# Reshaping a minibinder against CyaY

The target is the iron-sulfur cluster assembly protein CyaY, from Betaproteobacteria.

Target sequence: MNESEFLAVAVAVLDAIEVQVDRWYDEQDIDIEGERNGNVLTLSFEDRSQVVINTQAPMQEIWVASRSGGFHYRLQEDGSWFDSRNNKELADALSEIISEQANTGLRVSLS

Starting binder: SSSSFASNAEEKSQLTEFAKQIIGQIEKQQKKVAAAEAALKKAGGDREERAKEVAKEKAVLELLKVFLEDALRMIEEIPDD

Co-folded model of the target and the binder:
């Protein structure tokens, strides 16, 4: 996959997260603020914690940093994003991180 | 020899490029922190809200530094070819 193709796929992931954050606010009154700057999406929580989601085209990865640390998810042939060091898929990992920092059960869905 | 496999030098180059991108992101975030601090200096009745914004922007800066530390550590851990 070339860089332009990777960036299109990775941008779609960031867009999907932004859409879901907006829906959680609109439908469930959950106070998470998303801010997009190019290939970086920052989520800010009511408890002042943050999650930063960054795309890494040369390695074909999405990197996530939160108060629990930094984790790296590689794009797989089946379209999933997998952290082989921690045996974690990106949507599952984000669901756990966001649920903890929002203090409520939330599910991230990535196609 | 064959060039069919990515070399350690190639992997280091890819991570170095990403580290440079992260440095650019850090520089932009430092400007956001400075702007938030300037707004706090000018604050009247909204001082608490401006202080919360400074804290938020500083926390984001620290998370960008986590990415840089990871990238630099990975570069150092890759053996020479």
């Amino acid at each position: 996959m070339n860089e332009s193709e990777f960036l299109a796929v990775a941008v779609a992931v960031l867009d999907a997260i932004e859409v879901q954050v907006d829906r959680w606010y609109d439908e469930q009154d959950i106070d998470i603020e998303g801010e997009r700057n190019g290939n970086v999406l920052t989520l800010s929580f009511e408890d002042r914690s943050q999650v930063v989601i960054n795309t890494q085209a040369p390695m074909q990865e999405i990197w996530v940093a939160s108060r629990s640390g930094g984790f790296h998810y590689r794009l797989q042939e089946d379209g999933s994003w997998f952290d082989s060091r921690n045996n974690k898929e990106l949507a599952d990992a984000l669901s756990e991180i966001i649920s903890e920092q929002a203090n409520t059960g939330l599910r991230v869905s990535l196609s | 020899s064959s060039s069919s496999f990515a070399s350690n030098a190639e992997e280091k180059s890819q991570l170095t490029e990403f580290a440079k991108q992260i440095i650019g992101q850090i520089e932009k975030q430092q400007k956001k922190v400075a702007a938030a601090e300037a707004a706090l200096k000018k604050a009247g009745g909204d001082r608490e809200e401006r202080a919360k914004e400074v804290a938020k922007e500083k926390a984001v800066l620290e998370l960008l530094k986590v990415f840089l530390e990871d990238a630099l550590r990975m570069i150092e851990e890759i053996p020479d070819d």

Every structure and outcome here is computed, and none has been measured in an experiment.

## Around the target's W63

We begin with L15D+F67L. The binder's L15, in helix 1, rests on the target's W63, while its F67, in helix 2, covers the target's V52, N54, W63, V64 and A65. Computed binding goes down sharply, and the model cannot place the binder reliably. A charge beside the tryptophan and the loss of a broad ring could each be responsible. We keep the starting design as the current lead.

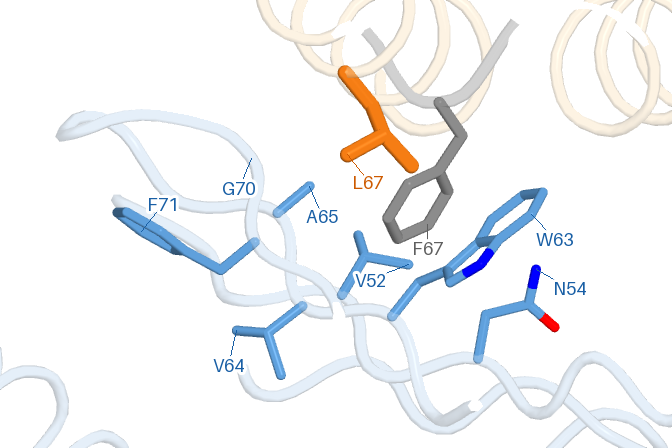
F67L among the target's V52, N54, W63, V64 and A65, with the old side chain gray, the new one orange and target residues blue. Throughout, dashed lines are the polar contacts of just the one model drawn; the description keeps to bonds found in a majority of the models.

Now take F18Y+K56N+D70G. The binder's F18 lies against the target's N54, Q56 and W63, its K56 skims the target's S44 and Q50, and its D70 hydrogen-bonds to the target's H72. This mutant is far less likely to bind, by the model, and has no dependable pose. Glycine cannot make that side-chain bond and tends to loosen a helix, though the other edits may contribute.

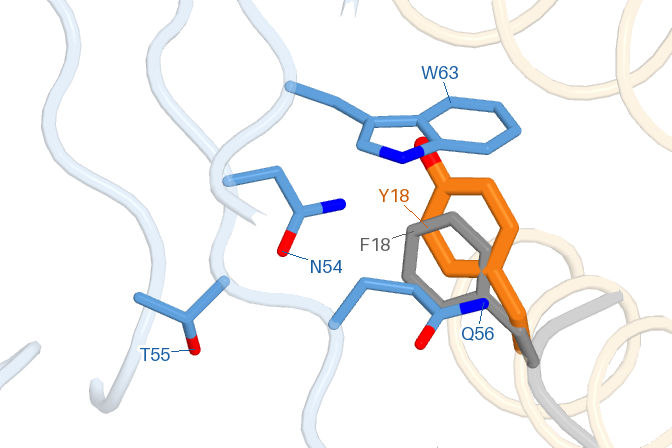
F18Y, laid onto the earlier pose, beside the target's N54, Q56 and W63.

## The exposed face of the sheet

In K32Y+V66A, we replace a helix 1 lysine that forms a salt bridge with the target's E35, and a helix 2 valine that leans on the target's A65. The pair is predicted to weaken binding greatly. The binder's placement becomes uncertain, perhaps because it gives up both a charge pair and some nonpolar surface.

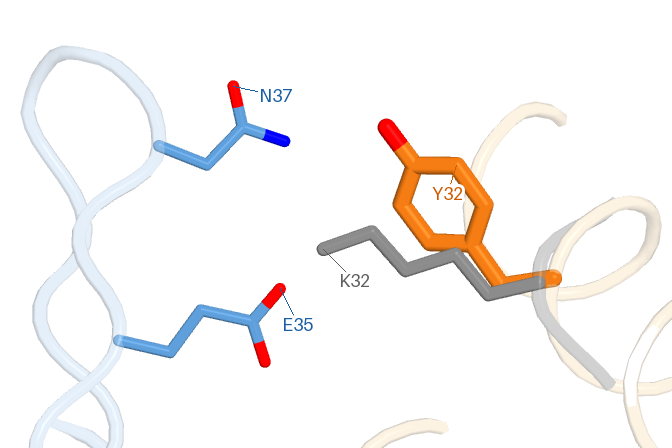
K32Y, laid onto the earlier pose, near the target's E35 and N37.

E11Q+L64A changes two residues with only glancing contacts: the binder's E11 with the target's M59, and its L64 with the target's V52. Computed binding goes down. The new glutamine reaches the target's P58 and M59, but the alanine makes no lasting contact. The pose shifts, and although the binder's S4 and A6 find partners, its Q25 loses a hydrogen bond to the target's N54. The leucine may have helped hold the helices in position.

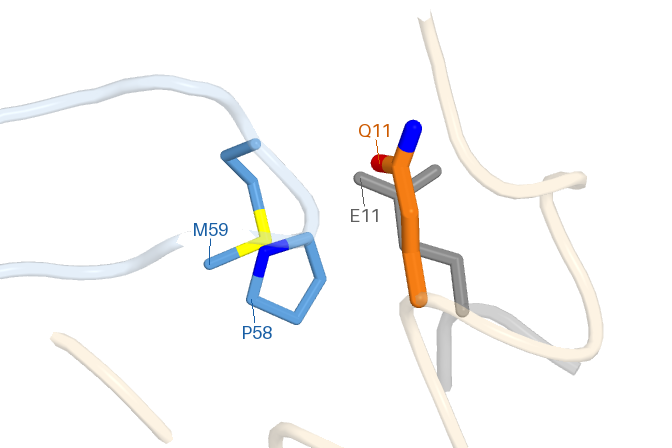
E11Q by the target's P58 and M59, with the old binder laid onto the new pose.

What about L63H+A71I? In helix 2, L63 spans the target's Q50, V51, V52, A65 and S66, and A71 sits against the target's W63. These edits are expected to hurt badly, and no convincing complex emerges. Histidine brings polarity to a partly greasy patch, while isoleucine may crowd the tryptophan.

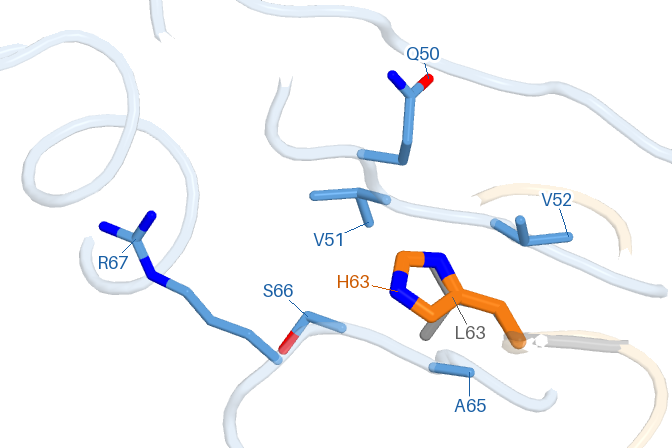
L63H, laid onto the earlier pose, over the target's Q50, V52, A65 and S66.

## The short helix and the sheet's edge

Consider Q14A+K52R. The binder's Q14, in helix 1, touches P58 and M59 in a short target helix, and its K52, in helix 2, lies against the target's similarly charged R48. Computed binding goes up, so this becomes the current lead. The alanine keeps the proline contact, the arginine stays beside the target's R48, and the binder's F5 now reaches the target's M59. A smaller residue at 14 may let this end settle closer, though we cannot separate the two edits.

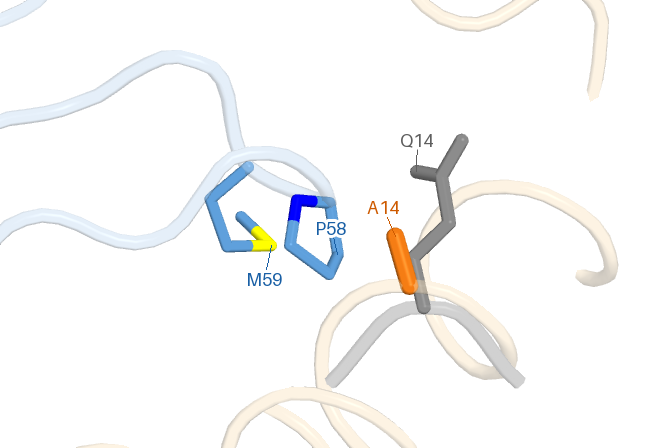
Q14A next to the target's P58 and M59.

Next comes K28A+K56Q+E57L. The binder's K28 grazes the target's N37, its K56 grazes the target's E35, S44 and Q50, and its E57 sits near that same negative E35. Computed binding is essentially unchanged, and we keep the current lead. Of the new residues, only the glutamine still brushes the target, at Q50. These positions seem peripheral, unless their effects cancel.

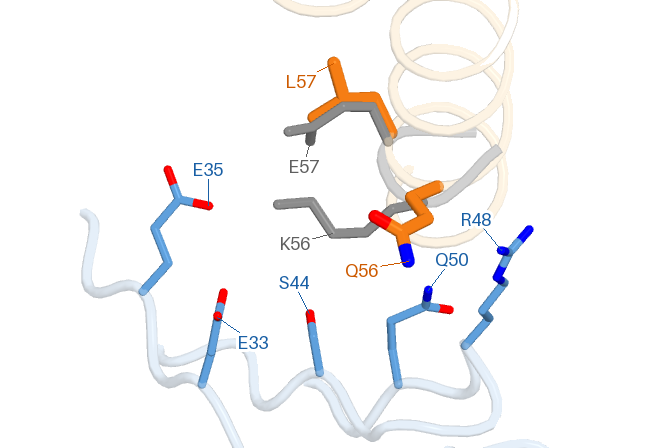
K56Q and E57L near the target's E35, S44 and Q50.

With L15T+L63F+F67W, we edit the center of the interface. The binder's L15 touches the target's M59 and W63, while its L63 and F67 share the strands bearing the target's V52 and A65. Binding is predicted to weaken severely, with no trustworthy pose. Larger rings may not fit against the sheet, and threonine offers less nonpolar surface than leucine.

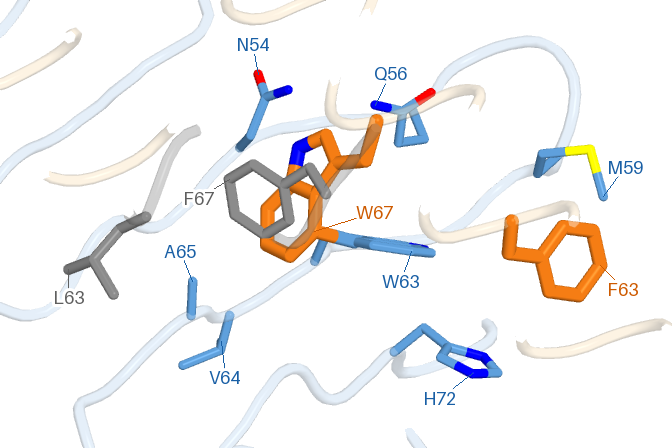
F67W and L63F with the target's N54, W63, V64 and A65.

A14N+K56Q alters the alanine on the target's P58 and the lysine skimming the sheet. The mutant is much less likely to bind, by the model. The asparagine gains a hydrogen bond to that proline's backbone, yet the binder's F5 loses the target's M59. The glutamine makes only faint contacts. Since K56Q appeared in a neutral mutant, suspicion falls on the added size and polarity at 14.

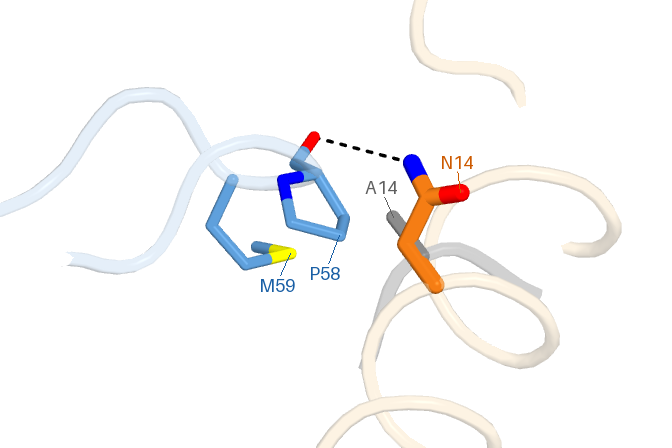
A14N beside the target's P58 and M59.

In Q21M+V66T, the helix 1 glutamine being replaced hydrogen-bonds to the target's Q56, and the valine rests on the target's A65. Computed binding drops steeply. The methionine lies against the target's P58 instead, and the threonine merely brushes the target's G70. Losing either the polar pairing or the nonpolar contact could explain this.

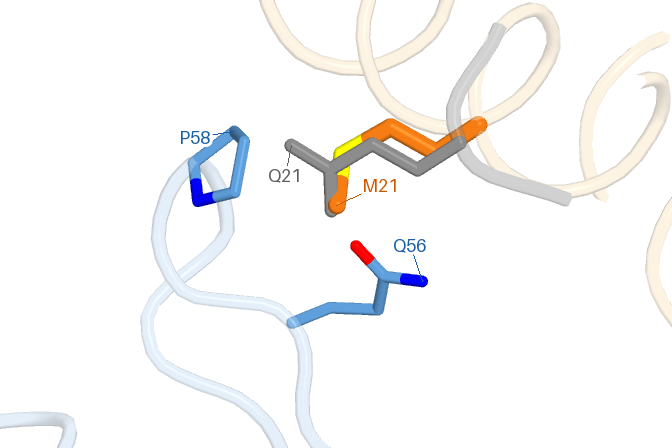
Q21M with the target's Q56 and P58.

## The N-terminal loop and the central strands

Now try S4L+V60I. The binder's S4, in its N-terminal loop, hardly reaches the target's R74, while its V60, in helix 2, sits on the target's T42 and Q50. The pair is predicted to strengthen binding, and we carry both edits forward. The leucine settles against the target's M59 and Q60, and the isoleucine keeps the valine's partners. Each adds nonpolar surface, so either could supply the gain.

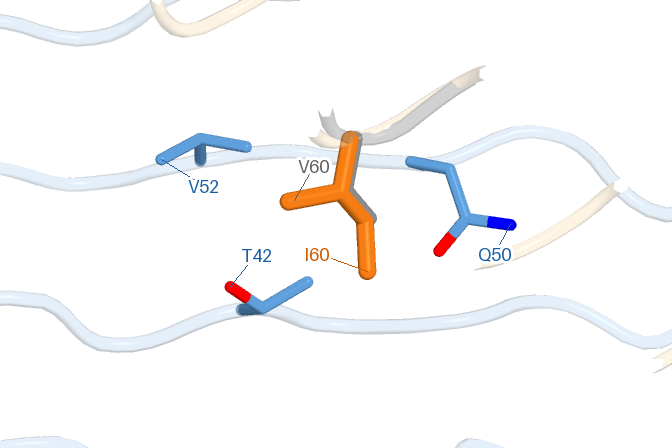
V60I over the target's T42, Q50 and V52.

F18M+K32T+L63V changes the binder's ring by the target's N54 and W63, its salt bridge to the target's E35, and its leucine on the sheet. It is expected to hurt a great deal. The methionine trades the target's N54 for M59, the threonine makes no stable contact, and the valine falls short of the target's Q50. The binder's K56 takes over the salt bridge and its A59 meets that Q50, but these apparently do not compensate.

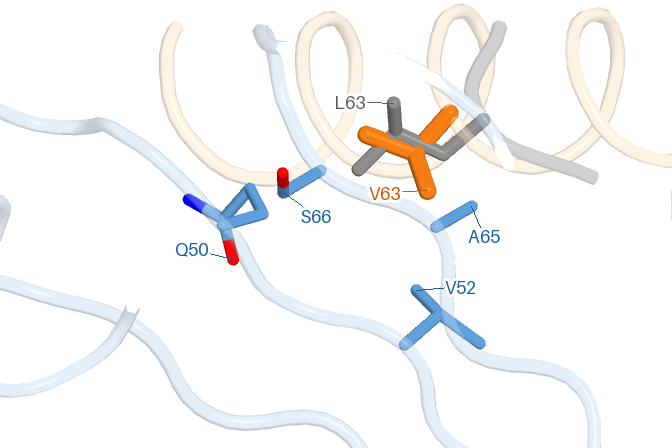
L63V facing the target's Q50, V52, A65 and S66.

Take F5Y+A14L+F67I. Here the binder's F5 touches the target's M59, its A14 touches the target's P58, and its F67 covers the central strands. Computed binding falls a long way, and the model finds no reliable arrangement. Bulk at 14 and the missing ring at 67 are both plausible causes.

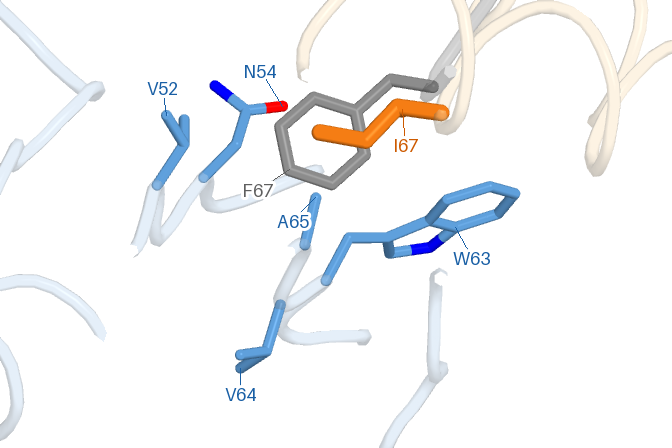
F67I among the target's V52, N54, W63, V64 and A65.

L64N+F67I pairs that same edit of the central ring with one at the leucine that grazes the target's V52. This mutant is far less likely to bind, by the model. The isoleucine retains the target's V52, W63 and A65 but misses N54 and V64, and the asparagine makes only weak contact. A branched side chain probably cannot cover the sheet as a flat ring does.

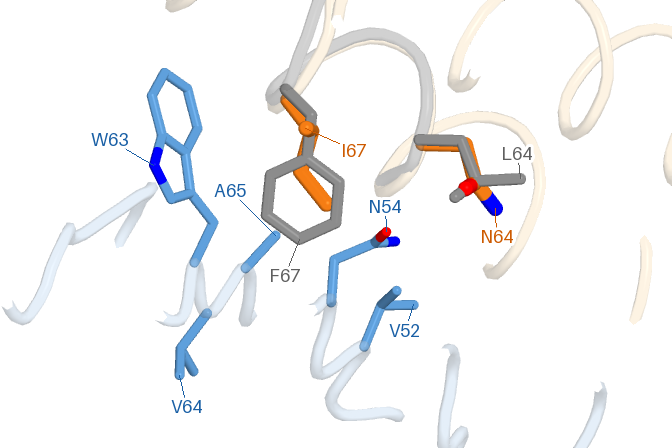
F67I and L64N against the target's V52, N54, W63 and A65.

In L15V+F67L, both of the original binder residues touch the target's W63. The edits are predicted to weaken binding substantially. The valine keeps only the target's M59, and the leucine only W63 and A65. The binder's L63 gains the target's V51, but its D70 lets go of the target's H72. Shrinking both side chains seems to leave the tryptophan's surroundings underfilled.

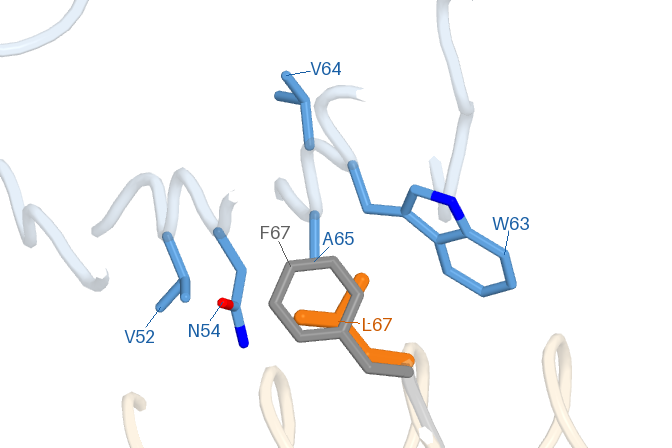
F67L with the target's V52, N54, W63, V64 and A65.

## Where the helices meet the target

A14P+I60L replaces the alanine against the target's P58 and the isoleucine against the target's T42 and Q50. Computed binding goes down markedly. The proline touches the target's P58 and M59, while the leucine swaps its packing for a backbone hydrogen bond with the target's Q50. The binder's L4, F5 and F18 each lose a contact. Proline may distort helix 1, and position 60 may prefer branching near the backbone.

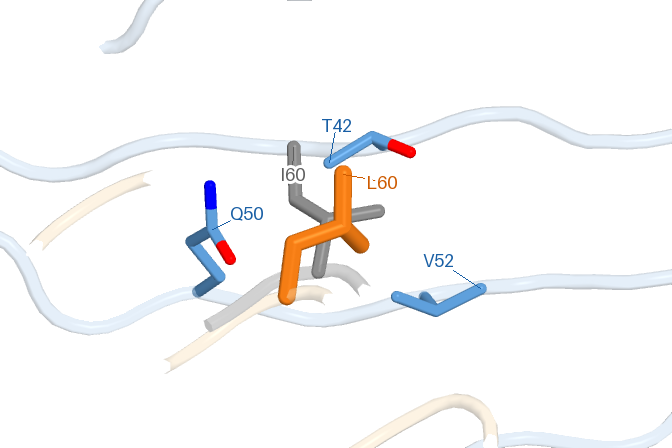
I60L near the target's T42, Q50 and V52.

F18V+I23V+Q25N lies entirely in helix 1. The binder's F18 touches the target's N54, Q56 and W63, and its I23 has no lasting target contact. Its Q25 rests on the target's V40 and hydrogen-bonds to N54. This mutant is more likely to bind, by the model, and becomes the current lead. The valine at 18 keeps the target's Q56 and W63 and adds P58, the valine at 23 stays clear, and the asparagine loses the hydrogen bond. The binder's I22 now reaches the target's W63. Compact side chains may let the helix nestle closer, but no edit is tested alone.

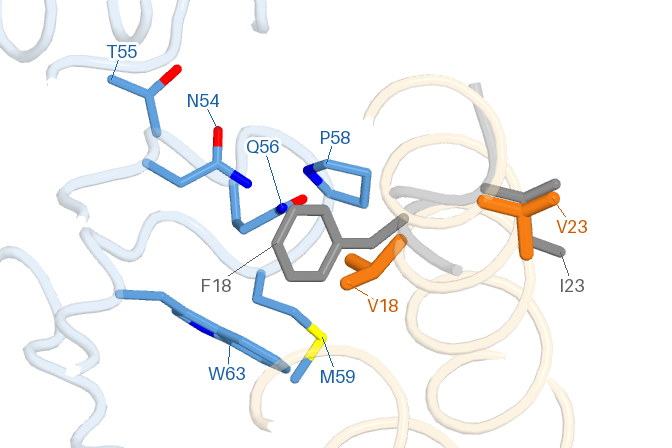
F18V and I23V, with the target's N54, Q56, P58 and W63.

F5M+L63M replaces the loop phenylalanine on the target's M59 and the leucine on the target's Q50, V52, A65 and S66. The pair is expected to hurt. The methionine at 63 keeps those partners, and the binder's M74 gains the target's H72. However, the methionine at 5 has no stable contact, and the binder's L4 slips off the target's M59 and Q60. The ring at 5 may have anchored the loop. We keep the current lead.

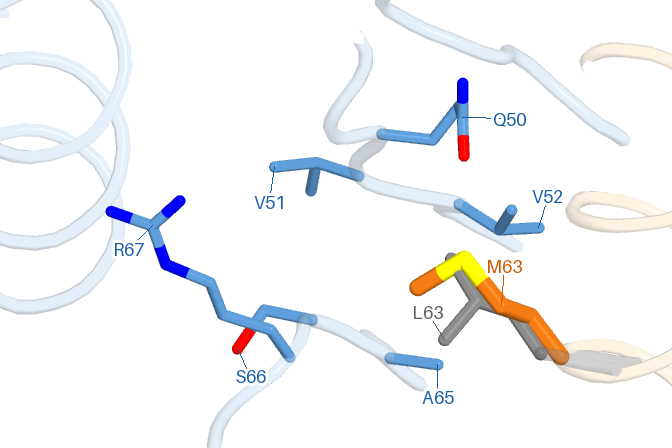
L63M over the target's Q50, V52, A65 and S66.

## What CyaY wants from a binder

The best design carries S4L+Q14A+F18V+I23V+Q25N+K52R+V60I. Its modelled interface is confident, and it is predicted to bind far better than the start.

Final binder: SSSLFASNAEEKSALTEVAKQIVGNIEKQQKKVAAAEAALKKAGGDREERAREVAKEKAILELLKVFLEDALRMIEEIPDD

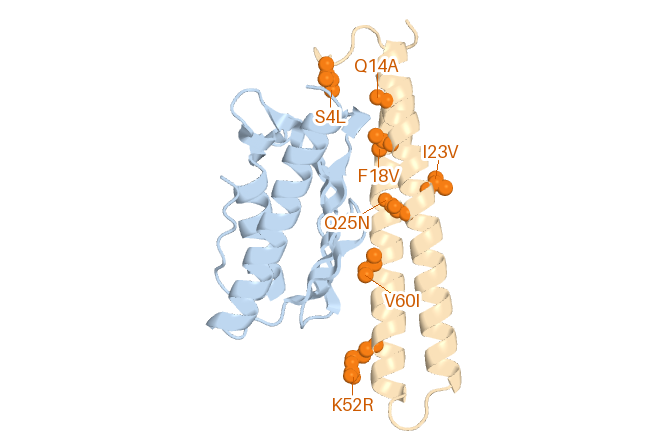
The whole final complex, with the target pale blue, the binder pale orange and side chains that differ from the start as orange spheres.

The predictions favor a nonpolar cover for the target's W63 and the neighboring V52 and A65. On the binder, that means phenylalanine at 67 and leucine at 15 and 63, supported by V18, I22, A71 and M74. They also favor isoleucine at 60, over the target's T42 and Q50. At the target's P58 and M59, the preferred arrangement is a small alanine at binder position 14, with leucine and phenylalanine at 4 and 5.

Around that core, the favored design keeps three polar links: its Q21 to the target's N39 and Q56, its K32 to the target's E35, and its D70 to the target's H72. Binder positions 28, 56 and 57 appear more forgiving.

Because the edits come in groups, these preferences remain inferences. The predictions argue against replacing the binder's F67, L63 or L15, shrinking L64 or V66 or making them polar, and putting anything larger than alanine at 14. They also caution against chasing a new hydrogen bond at the expense of existing packing.